Designing a minibinder against a methyltransferase type 11 domain-containing protein

A histidine, in a loop that runs on through glycine, proline, leucine and proline, is the most distinctive residue of the site on this methyltransferase type 11 domain-containing protein. The site also takes in neighbouring loops and the helical stretch at the target's N-terminus. All structures and binding effects here are model predictions, and experiments might show something different.

The target sequence: MSALVPSLMDQEFIRMIRGNINAFLRQAAVTYGSGAARLLDIAPQVHEGARAFFPAEVAVETLDIDPHSGCTYIGDICDQNTSIPDDSFDLVVCTEVLEHTLHPFNAVAEMRRMLKPGGMLLLSVPFNFRIHGPLPDCWRFTEHGLRALLSEFEVVELNALETEDRPLMPIQYTVVARKI

The starting binder, a helical minibinder of 74 residues: MELSPAQQRFFARLRAALERYAEENGVEITDTEINAAFMQALGQDVEDFDDEELDEFVERVMSSFEEYLELLRR

The starting binder has no reliably modelled position on the target. Each design is made from, and compared with, the best one so far, called the parent sequence. Swaps are always in the binder.

The swap p.Glu67Arg, in helix 3, is predicted to boost binding. With no dependable starting pose, the glutamate has no contacts to compare, but the arginine lies against target Ile65 and Asp66. Replacing a negative charge with a long, positive side chain plausibly suits a loop that pairs a hydrophobic residue with an acid. Arg67 enters the parent sequence.

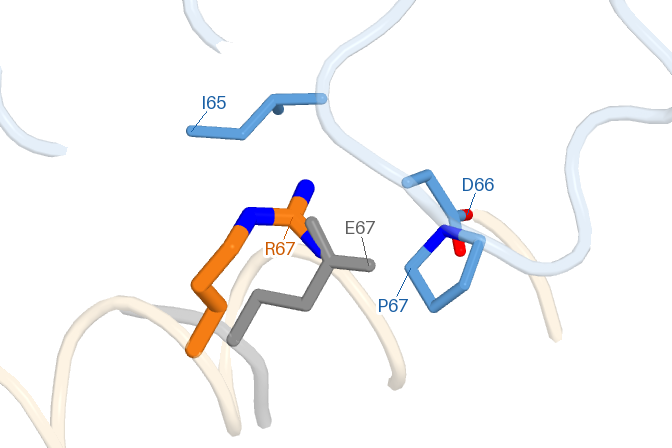
Close-up of p.Glu67Arg by target Ile65, Asp66 and Pro67, with the old side chain gray, the new one orange and target residues blue. The close-ups each come from a single predicted structure, whose polar contacts are dashed; the discussion ignores those that don't recur across predictions.

With p.Leu42Met, in helix 2, predicted binding is essentially unchanged. The leucine rests on target Pro6, Asp10, Gln11 and Ile14, and methionine keeps all of these except Asp10. Another hydrophobic side chain of similar size seems to serve equally well. Leu42 stays.

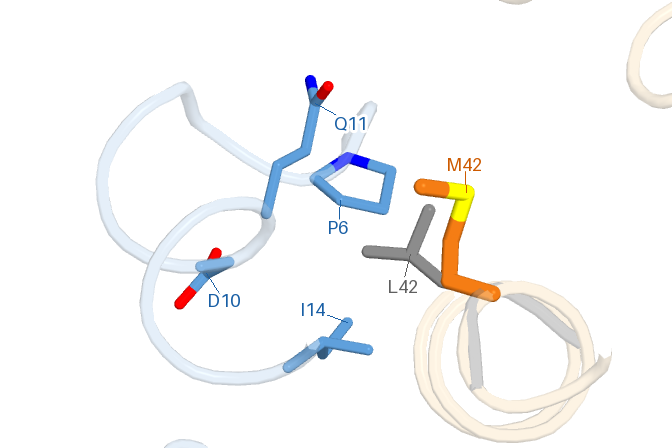
Close-up of p.Leu42Met with target Pro6, Asp10, Gln11 and Ile14.

At the same position, p.Leu42Lys is predicted to be harmful. Of the leucine's partners, lysine keeps only target Ile14, and binder Phe38 also comes away from target Pro6. A charged tip probably fits poorly where leucine or methionine can cover nonpolar surface, even with an aspartate nearby. The swap is dropped.

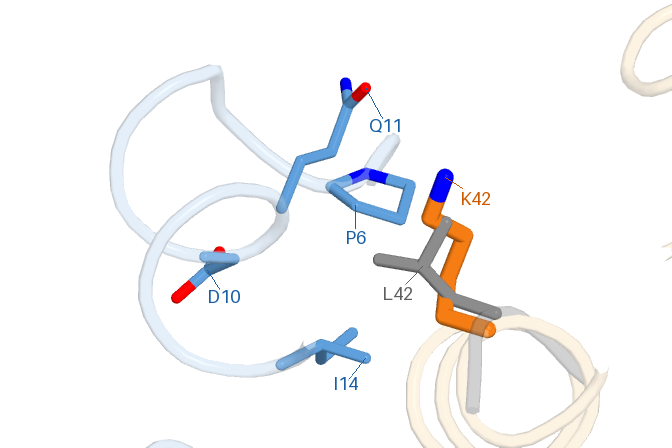
Close-up of p.Leu42Lys with target Pro6, Asp10, Gln11 and Ile14.

Back in helix 3, p.Arg67Tyr is predicted to diminish binding. Tyrosine still meets target Ile65 but loses the arginine's contact with Asp66. An uncharged ring apparently satisfies only the hydrophobic half of this patch, and Arg67 is retained.

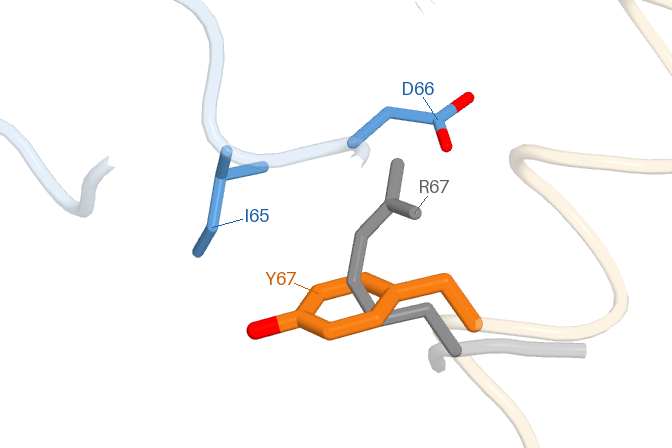
Close-up of p.Arg67Tyr with target Ile65 and Asp66.

Predicted binding is weaker for p.Asp45Glu/p.Arg67Lys. In a binder loop, Asp45 grazes target Arg18, whereas the longer glutamate finds no lasting partner. Lysine at 67 only brushes target Ile65 and Asp66, where arginine sits firmly. Both swaps preserve charge, which suggests that side-chain shape matters too, but their effects cannot be separated. Neither is kept.

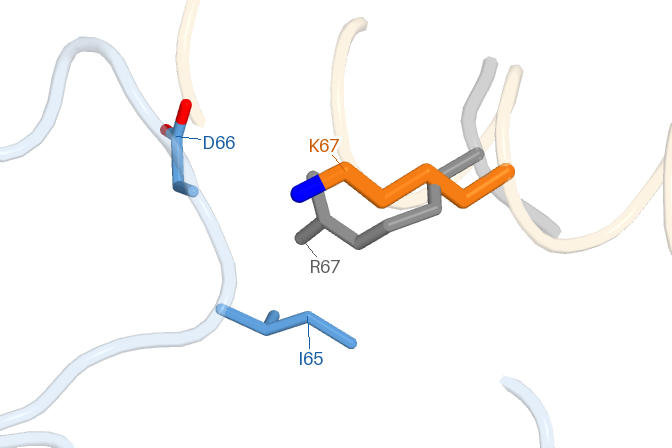
Close-up of p.Arg67Lys with target Ile65 and Asp66.

In helix 2, p.Glu33Ser is predicted to be neutral. The glutamate leans on target Leu135, which the short serine scarcely reaches. Elsewhere, binder Asp45 gains a salt bridge to target Arg18, and binder Tyr68 meets target Leu102. Either the Leu135 contact is worth little or these gains offset its weakening. Glu33 remains.

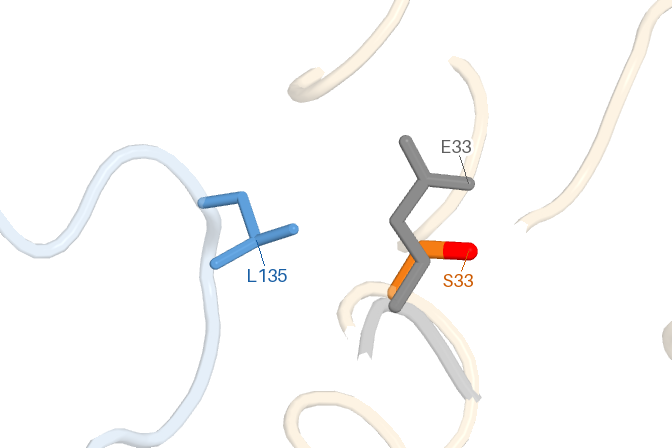
Close-up of p.Glu33Ser with target Leu135.

For p.Glu33Arg, predicted binding is reduced. Arginine lies on target Leu135 just as glutamate does. Binder Met39 gains contact with target Ile14, binder Phe49 with target His47, and binder Asp45 forms the salt bridge to Arg18, while binder Leu42 loses target Gln11. These shifts do not readily explain the result. Since serine is tolerated, the added positive charge or bulk is a likelier cause than the loss of the acid. The parent sequence stands.

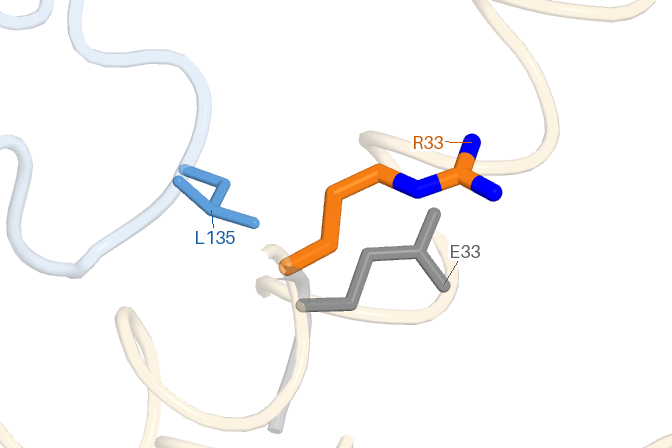
Close-up of p.Glu33Arg with target Leu135.

The swap p.Ser63Arg, one helical turn from Arg67, is predicted to be beneficial. Serine makes only glancing contact with target Asp66. Arginine forms a salt bridge with that residue and lies against both it and target His68, and the bridge from binder Asp45 to target Arg18 appears as well. The extra reach and positive charge probably let helix 3 engage the aspartate more fully. Arg63 is carried forward.

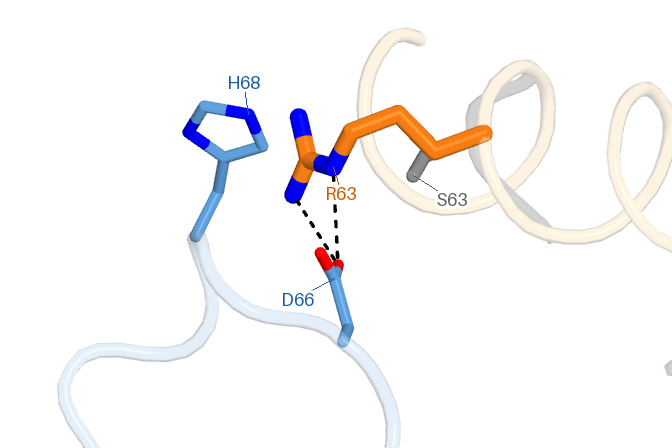
Close-up of p.Ser63Arg with target Asp66 and His68.

With Arg63 in place, p.Arg67Gln is predicted to be deleterious. Arg67 rests on target Asp66 in this parent, while glutamine merely skims target Ile65, Asp66 and Pro67. Binder Arg60 loses target Val46, and binder Leu71 loses target Pro136. Binder Leu3 gains contact with target Val5, and new hydrogen bonds join binder Gln7 to target Gln11 and the backbone of binder Gly43 to target Arg18. These gains seem not to make up for a looser helix 3, and the swap is discarded.

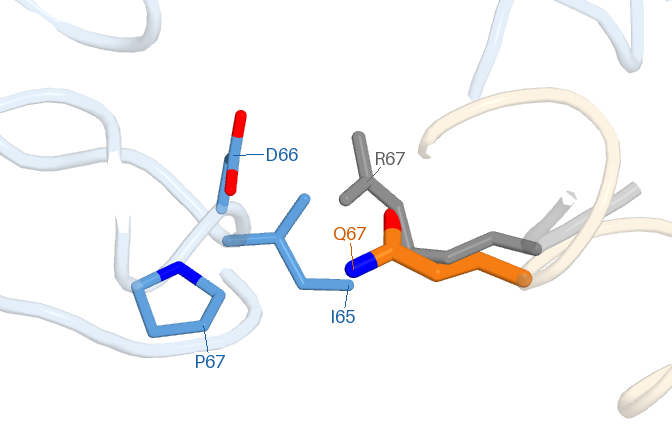
Close-up of p.Arg67Gln with target Ile65, Asp66 and Pro67.

Predicted binding is also reduced by p.Arg67Ser. Serine gives up the contact with target Asp66 and holds no other. Binder Arg63 stops packing against Asp66 too, and binder Arg60 leaves target Val46. Arg67 may therefore help seat its neighbours along the helix, and it stays.

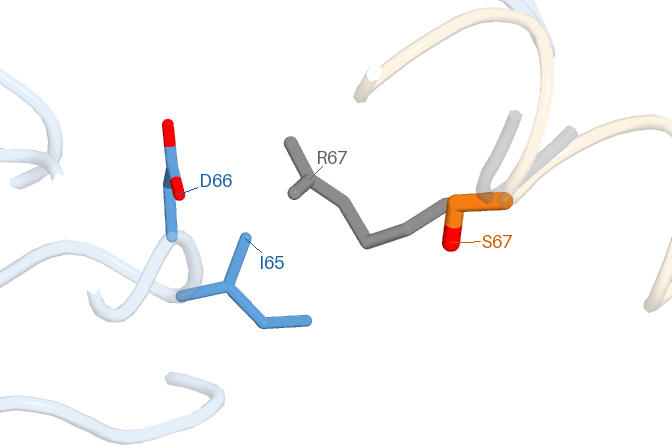
Close-up of p.Arg67Ser with target Ile65 and Asp66.

In helix 1, p.Arg15Gln is predicted to be helpful. Both side chains only just reach target Met1, and the one change elsewhere is that binder Arg60 loses target Val46. The contacts do not account for the gain. Gln15 joins the parent sequence.

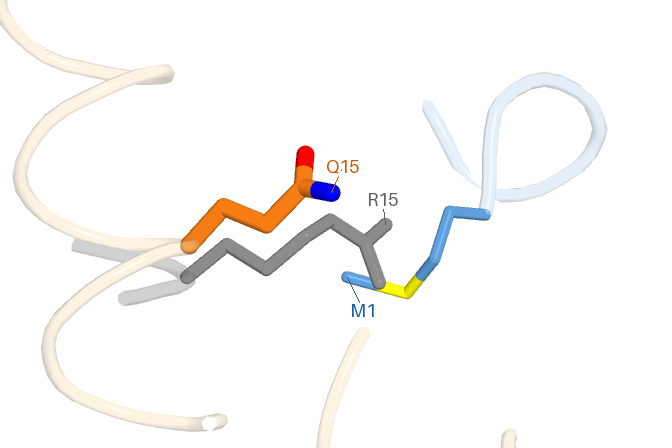
Close-up of p.Arg15Gln with target Met1.

Predicted binding is much weaker with p.Ile34Gly, in helix 2. The isoleucine packs against target Met1, which glycine hardly contacts, and binder Phe38 loses target Pro6. Glycine removes a hydrophobic side chain and tends to destabilize helices, so both the contact and the helix presenting it may suffer. Ile34 is retained.

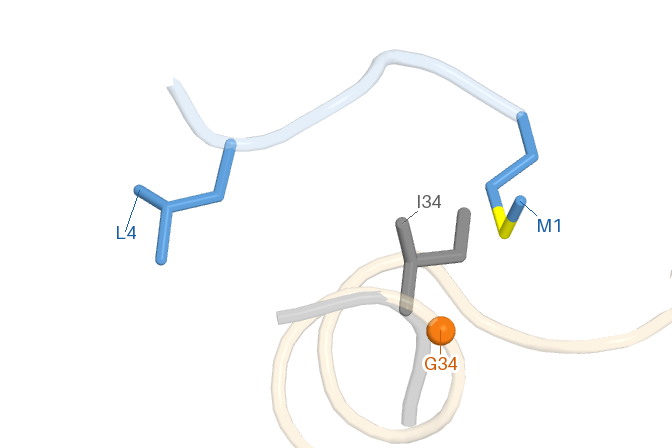
Close-up of p.Ile34Gly with target Met1 and Leu4.

The helix 1 swap p.Gln7Glu is predicted to diminish binding. Neither residue has a persistent target contact, and binder Leu42 even gains one with target Asp10. The new negative charge may be unwelcome, but the contacts offer no explanation. Gln7 stays.

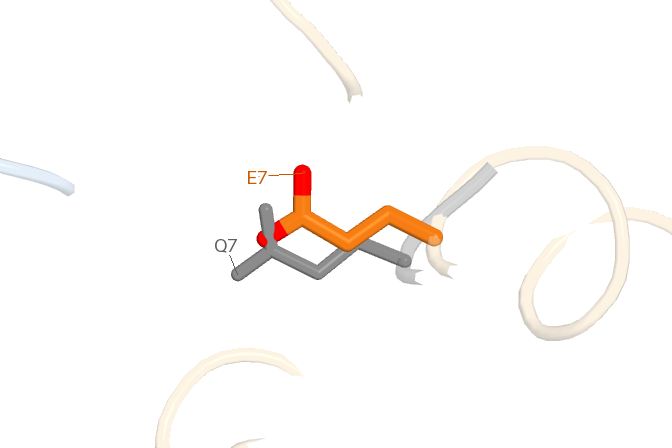
Close-up of p.Gln7Glu, with no target residue near enough to draw.

In helix 2, p.Asp31Asn is predicted to be harmful. The aspartate sits against target Leu4, whereas asparagine hydrogen-bonds to target Ser2 instead. Binder Leu3 picks up target Pro6 while binder Met39 loses it. The new hydrogen bond may come at the cost of better packing along the target's N-terminus. The swap is not adopted.

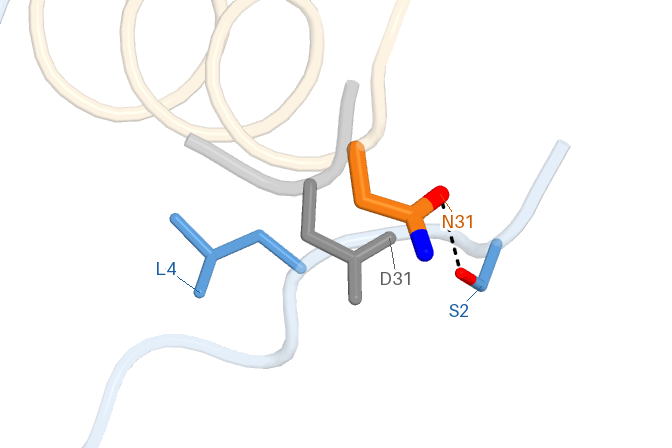
Close-up of p.Asp31Asn with target Ser2 and Leu4.

With p.Glu56Ala/p.Phe57Asn, in helix 3, predicted binding is improved. Neither position touches the target consistently, before or after. The pair removes a negative charge and an aromatic ring, and any benefit is presumably indirect, perhaps through how the binder folds. Neither swap can be credited alone, and both are kept.

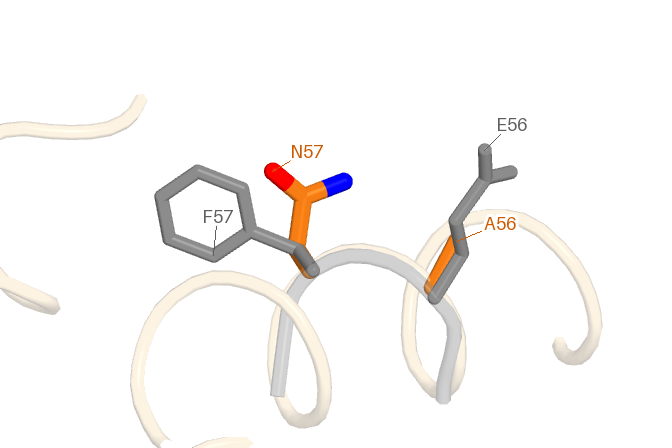
Close-up of p.Glu56Ala/p.Phe57Asn, with no target residue near enough to draw.

The best design overall carries p.Arg15Gln/p.Glu56Ala/p.Phe57Asn/p.Ser63Arg/p.Glu67Arg. Its predicted binding is far stronger than that of the starting binder, and its interface is modelled with confidence.

The final sequence: MELSPAQQRFFARLQAALERYAEENGVEITDTEINAAFMQALGQDVEDFDDEELDANVERVMRSFERYLELLRR

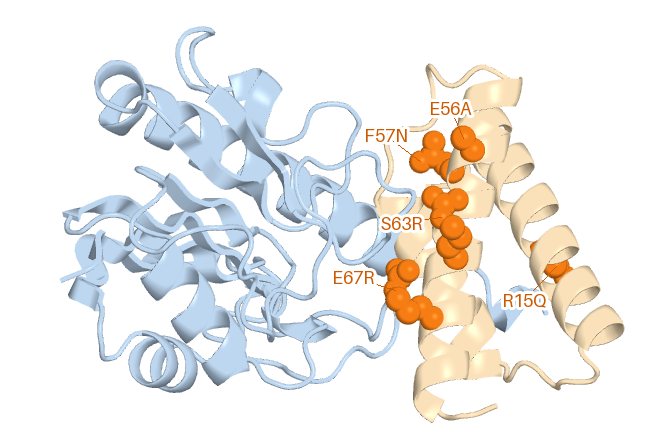
The whole final complex, with the target pale blue, the binder pale orange and side chains that differ from the start as orange spheres.

For this target, the predictions favor a binder that lays helix 2 across the N-terminal stretch and the His132 loop. Binder Asp31 and Ile34 rest on target Leu4, and Asn35 hydrogen-bonds to its backbone. Binder Phe11, Phe38, Met39 and Leu42 gather around target Pro6, with Met39 also reaching Asp10, Phe129, Arg130 and His132. Binder Ala36 sits on target His132 and Leu135 and shares a backbone hydrogen bond with Gly133, while binder Gln40 covers Gly133 and Pro134. Along helix 3, binder Tyr68 and Leu71 together cover target Leu102, Leu135 and Pro136. Apart from positions 31, 34 and 42, these roles rest on the modelled structure and are untested by swaps.

Among the side chains tried, the predictions favor arginine at both binder positions 63 and 67, facing target Asp66, along with isoleucine at 34, leucine or methionine at 42, aspartate at 31, and glutamate or serine at 33. They also favor Gln15 and the Ala56 and Asn57 pair, for reasons the contacts leave open. They disfavor glycine at 34 most strongly, and also positive side chains at 33 or 42, asparagine at 31, glutamate at 7, and acidic or uncharged replacements for Arg67.